# Fitting an antibody to a Bacillota transcriptional regulator

The target, a putative transcriptional regulator from Bacillota, presents a largely helical site crowded with charged and polar side chains. A binder must pull water away from these groups and repay that cost with well-placed partners. Here the binder is an antibody Fv, made of the variable domains of a heavy chain (HC) and a light chain (LC). Every structure and binding effect below is computed rather than measured.

Target sequence: MKNKIREIRKNKSITQTELANSIGISRPYLSDIERGVANPGGDIIIKIANYLNLLVEEIFFTNHVNHDEQKENPKYKNHVI

Starting design: VH: EVQLVESGGGLVQPGGSLRLSCAASEFTISDYEISWVRQAPGKGLEWVSVIASGGRTYYADSVKGRFTISRDNSKNTLYLQMNSLRAEDTGVYYCARYDTGGFDYWGQGTLVTVSS VL: DIQMTQSPSSLSASVGDRVTITCQASQDIERNLNWYQQKPGKAPKLLIFDATKLQTGVPSRFSASGSGTDFTFTISSLQPEDIATYYCHQLDEVPYTFGQGTRLEIK

Modelled complex:
């Protein structure tokens, strides 16, 4: 899962240890999340966003636009049922 | 008090296998990251492997594919399965608990000797 | 892999001396560096974590500084019980590499 956690955290002068402790995970696991090697659950993602005082989408990216409810583009997607 | 006790070391021939144990007391191993760290005779410390509290595992390149870290939560015990042992695997093997910012508790170590 | 270069490899000093050991990382590791003391025949003991923070129960003569790539460990007034090998250790990324160690002896 691509993200900007390391960039944002360093710009705010927050250490990995401080962030990891605040959200209840190990520092090594946070390091893997920052590198995009780990895919954290929704509760960890929300805790990171809350600690950094940003929206989830300001921190985390997907490779592409998700079409979660088949709602993609309204016109584009009723014909792909 | 928090304790870690390693066991299972011994003399083994190259190509052989050995399983190390690390019994924990006064804390639950599944709540912590725990590493194996080794030290060849007269040499420095070398990190070997870690199991994270969520169960994800990592290895040094020198042991990847030969060593497997695991735990048995019902026995509060960490394991290191060592296969295809080589002379350079000789050393004292420590288990160490990560907490806050570092390895705050270490066992006494168990000696592994790989020799013909 | 991150290489940790520790200096000096060995050091001899008198009781009361100020002792300085350095550690250099091959890349920026922020403050993800620890210092350990190991006495002969014993397991390592954590002294400093997060580059500068003193572990509970460690005497105040021990201190450390640095961030990024250059780190320093200091004993302000050497005591006889400080005979040991000292290691820096990075925890920025796997594999978590140690410096080669500094053997400290008392004259």

Numbering runs sequentially along each chain, not by an antibody scheme. Each mutant is made from, and compared with, the current lead, meaning the best design so far.

## The loops facing the target's helices

Problem: If the starting design acquires LC Asp50→Glu, which way does binding move?

Solution: Probably nowhere; predicted binding stays flat. This CDR-L2 aspartate hydrogen-bonds to target Thr17, and glutamate does the same, suggesting that the longer acid is an adequate substitute. Elsewhere, LC Glu30 gains a salt bridge to target Lys10, while LC Tyr96 loses its packing against target Pro28. The starting design remains the current lead.

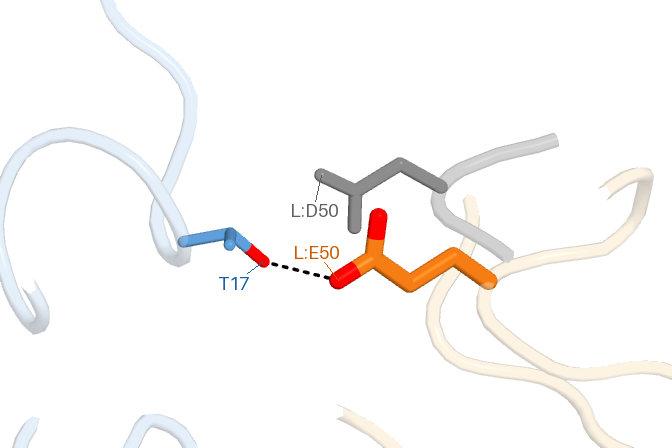
LC Asp50→Glu beside target Thr17, with the old side chain gray, the new one orange and the target residue blue. Only one of the repeated predictions is pictured each time, with dashes for its possible hydrogen bonds; the text goes by what most predictions agree on, which may be fewer bonds.

Problem: Identify the impact of HC Glu33→Trp on binding strength.

Solution: Predicted binding strength increases. In CDR-H1, glutamate rests against target Ser26 and hydrogen-bonds to it. Tryptophan keeps that bond and lies against target Pro28 and Tyr29. The pose shifts, bringing HC Arg56 onto target Val37 and loosening LC Tyr96 from target Pro28. A neutral side chain may suit these rings better than a charged one. The mutation is kept.

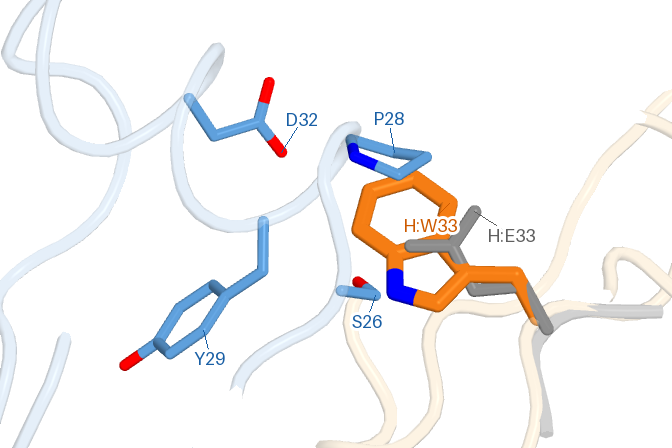
HC Glu33→Trp with target Ser26, Pro28, Tyr29 and Asp32.

Problem: Is the LC Glu30→Asn mutant better, worse or the same as the current lead?

Solution: Far worse, by prediction. This CDR-L1 glutamate forms a salt bridge with target Arg9 and leans on target Lys10. The mutant has no reliably modelled pose, so its contacts are unknown, but losing a negative charge beside two basic residues is a likely cause. Glutamate stays.

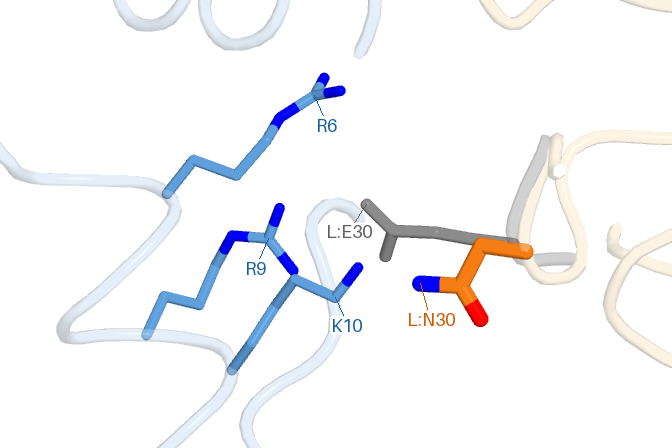
LC Glu30→Asn with target Arg6, Arg9 and Lys10.

Problem: Evaluate LC Val94→Thr: better binder, worse binder or equivalent?

Solution: A better binder, as modelled. Valine at this CDR-L3 position makes no lasting target contact, and threonine only grazes target Arg35, while HC Arg56 stops packing against target Val37. A hydroxyl may suit the polar surroundings, but the contacts do not really explain the gain. The mutation is carried forward.

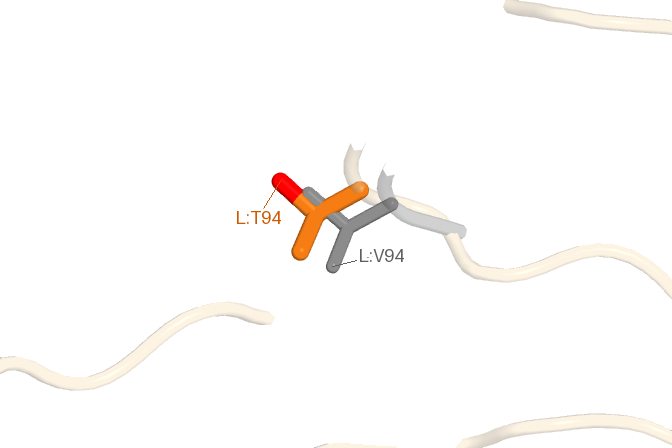
LC Val94→Thr, with no target residue near enough to draw.

## CDR-H2 and the acidic light-chain loops

Problem: Suppose the current lead acquires HC Arg56→Lys + LC Asp28→Gln. Which way does binding move?

Solution: Sharply downward, the prediction says. In the current lead, HC Arg56 in CDR-H2 rests on target Ala38, and LC Asp28 in CDR-L1 forms a salt bridge with target Lys10. The mutant cannot be placed with confidence. Losing the ion pair is a plausible cause, but neither mutation is tested alone. Both are dropped.

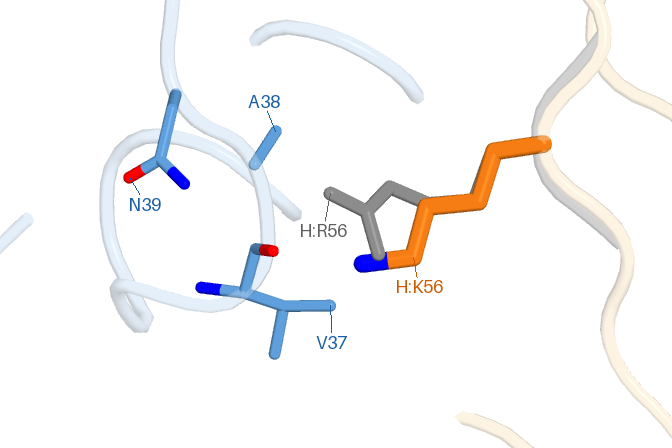
HC Arg56→Lys with target Val37, Ala38 and Asn39.

Problem: Identify the impact of HC Ala52→Tyr on binding strength.

Solution: Computed binding strength decreases greatly. This CDR-H2 alanine has no steady contact with the target, and the mutant yields no dependable pose. Contacts therefore offer no explanation, though the position may lack room for an aromatic ring. Alanine stays.

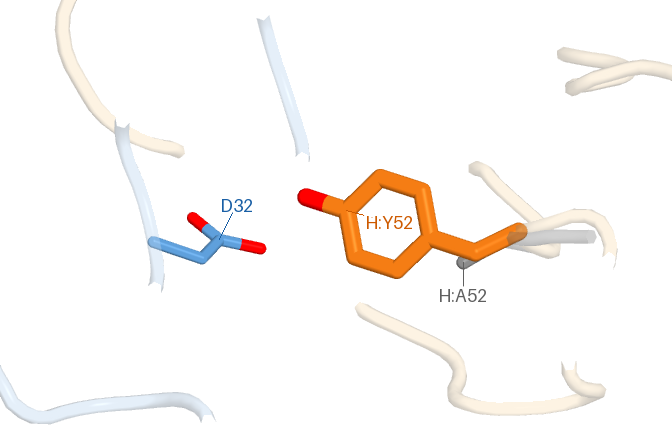
HC Ala52→Tyr with target Asp32.

Problem: Is LC Asp92→Gly better, worse or the same for binding the target?

Solution: About the same, as predicted. This CDR-L3 aspartate forms a salt bridge with target Arg6 and backbone hydrogen bonds to target Ser31 and Arg35. Glycine keeps only the bond to target Ser31. The side chain appears dispensable, perhaps because other light-chain acids face the same basic patch. The current lead is unchanged.

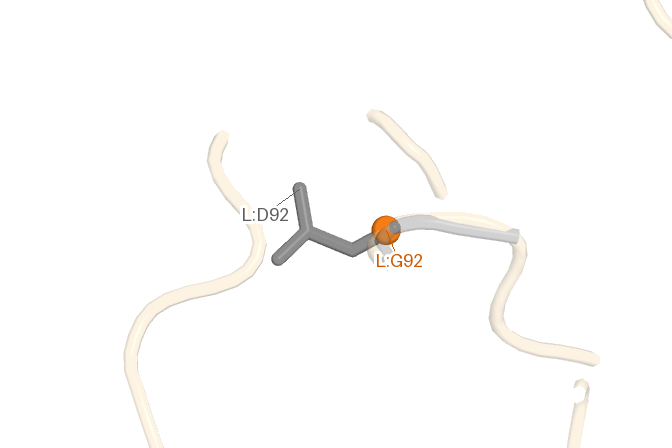
LC Asp92→Gly, with no target residue near enough to draw.

Problem: Evaluate LC Glu93→Leu: better binder, worse binder or equivalent?

Solution: A far worse binder, by computation. Glutamate in CDR-L3 lies along target Arg35 and pairs with its charge. With leucine, no trustworthy pose emerges. A hydrocarbon side chain offers neither charge nor hydrogen bonding, so it is probably a poor neighbour for this arginine. The mutation is discarded.

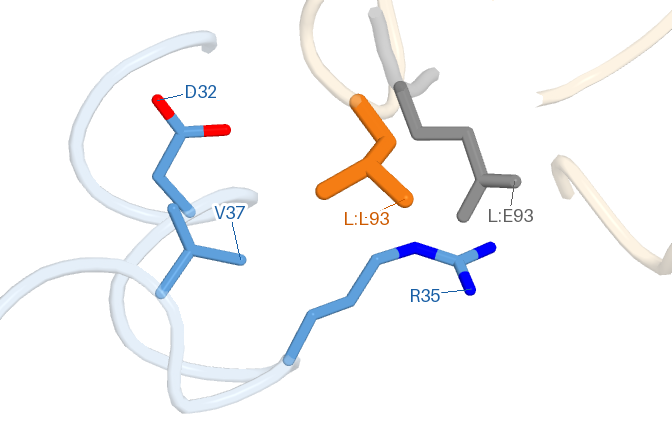
LC Glu93→Leu with target Asp32, Arg35 and Val37.

Problem: If the current lead takes on LC Asn32→Ser, where does binding go?

Solution: Downward, most likely, according to the model. Asparagine in CDR-L1 hydrogen-bonds to target Gln16 and packs against target Arg27. Serine hydrogen-bonds to both, the pose shifts, and LC Asp92 gains a salt bridge to target Arg35. The lost packing or altered pose may outweigh these added polar contacts. Asparagine stays.

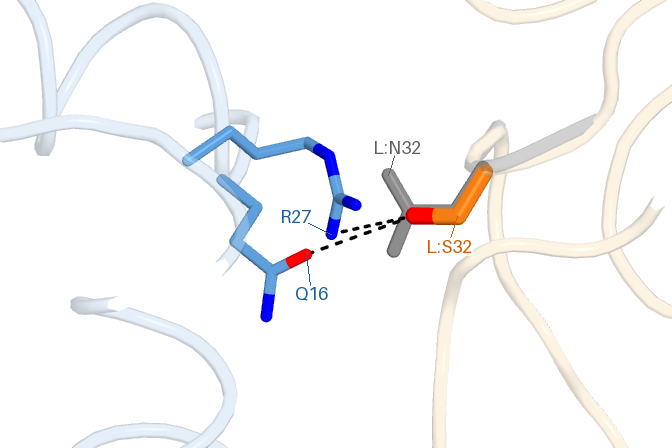
LC Asn32→Ser with target Gln16 and Arg27.

Problem: Identify the impact of LC Glu30→Asp + LC Glu93→Gln on binding strength.

Solution: Binding strength is expected to increase. LC Glu30 forms salt bridges with target Arg6 and Arg9 but sits near the like charge of target Glu34. The shorter aspartate keeps the bridge to target Arg9 and the packing against target Lys10, without that close approach. LC Gln93 gives up a salt bridge but still lies along target Arg35, suggesting that leucine's problem there is a lack of polarity rather than of charge.

New hydrogen bonds also link HC Tyr98 to target Arg27 and LC Asp92 to target Ser31. Neither mutation can be credited alone, and both are kept.

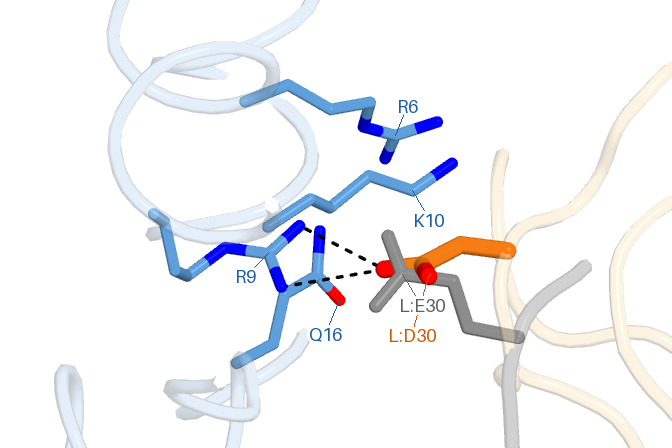
LC Glu30→Asp with target Arg6, Arg9, Lys10 and Gln16.

## Around target Arg27 and Pro28

Problem: Is the LC Tyr96→Arg mutant better, worse or the same as the current lead?

Solution: It is predicted to be far worse. This CDR-L3 tyrosine only brushes target Pro28, yet the mutant has no convincing pose. That light contact hardly explains the loss. The ring may support the neighbouring loops, or a positive charge may be unwelcome opposite an arginine-rich surface. Tyrosine stays.

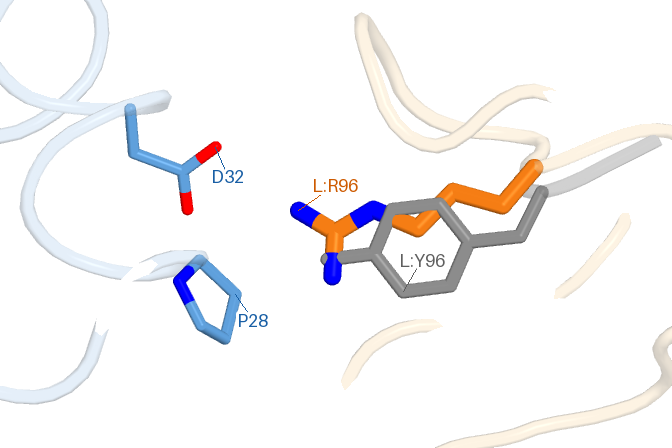
LC Tyr96→Arg with target Pro28 and Asp32.

Problem: Evaluate LC Asp50→Ser: better binder, worse binder or equivalent?

Solution: A far worse binder, as modelled. Aspartate hydrogen-bonds to target Thr17, while the serine mutant cannot be reliably placed. Since glutamate is tolerated here, the position seems to need the charge or reach of a carboxylate, which a short hydroxyl cannot supply. The mutation is dropped.

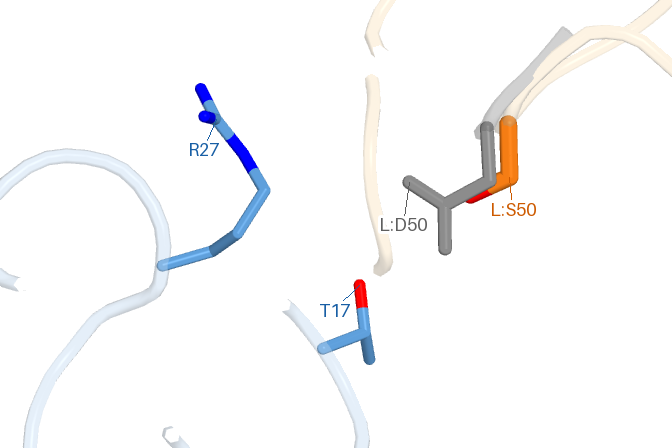
LC Asp50→Ser with target Thr17 and Arg27.

Problem: Suppose the current lead acquires HC Trp33→Gln. Which way does binding move?

Solution: Upward, the prediction says. Tryptophan hydrogen-bonds to target Ser26 and covers target Pro28 and Tyr29, whereas glutamine only skims target Ser26, Arg27 and Pro28. The pose shifts, settling HC Arg56 against target Tyr29 and HC Tyr58 against target Pro28 and Asp32. In exchange, HC Tyr98 leaves target Pro28, and hydrogen bonds are lost from LC Asn32 to target Gln16 and from LC Asp92 to target Ser31.

Both neutral residues improve on their predecessors here, so aromatic bulk seems unnecessary, and glutamine may let CDR-H2 take over the packing. This mutant becomes the current lead.

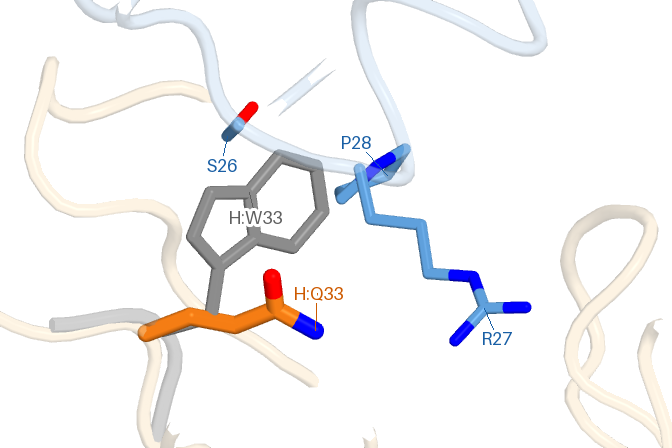
HC Trp33→Gln with target Ser26, Arg27 and Pro28.

Problem: Identify the impact of HC Phe103→Leu on binding strength.

Solution: Predicted binding strength is essentially unaffected. Neither side chain at this CDR-H3 position keeps contact with the target, so one hydrophobic residue can apparently stand in for the other. HC Gly101 loses its backbone hydrogen bond to target Arg27 at no evident cost. Phenylalanine stays.

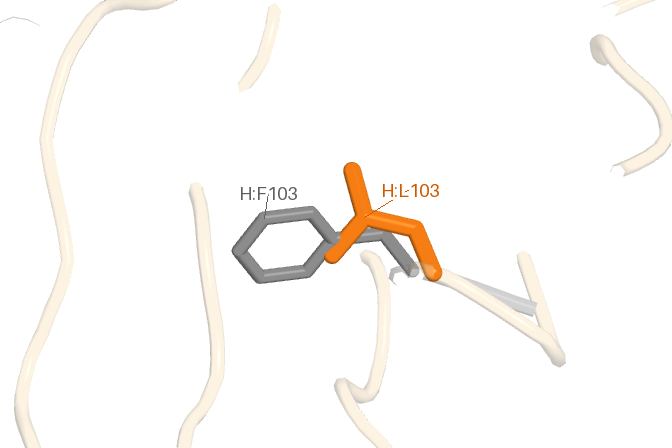
HC Phe103→Leu, with no target residue near enough to draw.

Problem: With HC Gln33 now in place, is LC Asp50→Ser better, worse or the same as the current lead?

Solution: Far worse again, by prediction. Aspartate now packs against and hydrogen-bonds to target Thr15 and Thr17, and forms a salt bridge with target Arg27. Serine again gives no dependable pose. The same result in two backgrounds strengthens the inference that this site needs an acid. Aspartate stays.

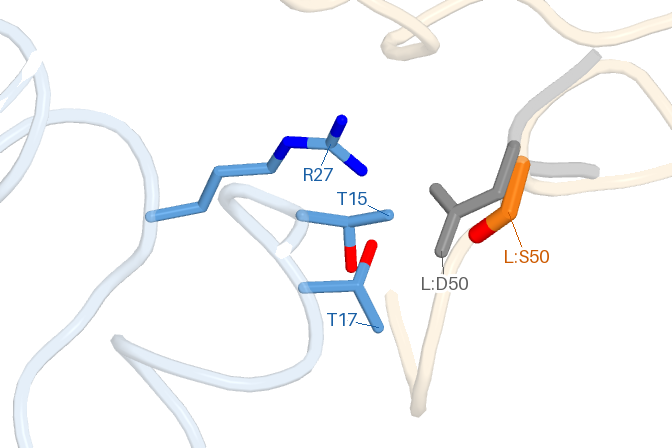
LC Asp50→Ser with target Thr15, Thr17 and Arg27.

## The whole interface

The best design overall carries HC Glu33→Gln + LC Glu30→Asp + LC Glu93→Gln + LC Val94→Thr. It is predicted to bind far better than the starting design, and its interface is modelled with confidence.

Final design: VH: EVQLVESGGGLVQPGGSLRLSCAASEFTISDYQISWVRQAPGKGLEWVSVIASGGRTYYADSVKGRFTISRDNSKNTLYLQMNSLRAEDTGVYYCARYDTGGFDYWGQGTLVTVSS VL: DIQMTQSPSSLSASVGDRVTITCQASQDIDRNLNWYQQKPGKAPKLLIFDATKLQTGVPSRFSASGSGTDFTFTISSLQPEDIATYYCHQLDQTPYTFGQGTRLEIK

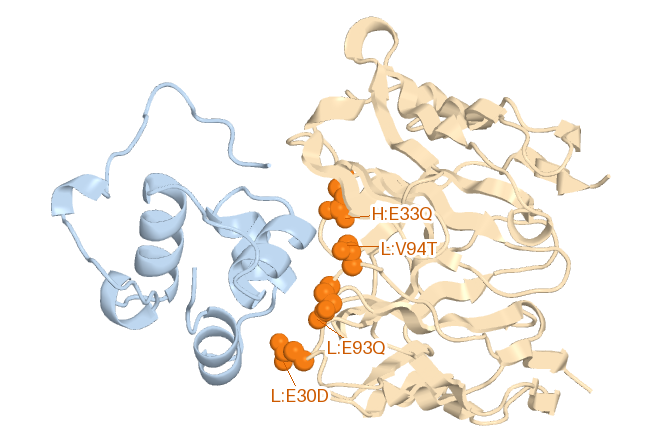
The whole final complex, with the target pale blue, the binder pale orange and the side chains that differ from the start as orange spheres.

The predictions favor light-chain acids facing the target's basic residues. LC Asp50 engages target Thr15, Thr17 and Arg27, LC Asp30 pairs with target Arg9, and LC Asp28 pairs with target Arg6 and Lys10. LC Asp92 also meets target Arg6, though its side chain appears optional. Target Arg27 is a hub, further held by LC Asn32, LC Leu91, HC Tyr98 and the backbone of HC Gly101.

Around these contacts, the predictions favor neutral, polar side chains: HC Gln33, LC Thr94 and, at least alongside LC Asp30, LC Gln93. HC Arg56 and HC Tyr58 supply the packing over target Pro28, Tyr29 and Asp32.

They disfavor removing the acid at LC position 30 or 50, shortening LC Asn32 to serine, and pairing HC Arg56→Lys with LC Asp28→Gln. They also argue against a hydrophobic leucine at LC position 93, a bulky tyrosine at HC position 52 and a positively charged arginine at LC position 96.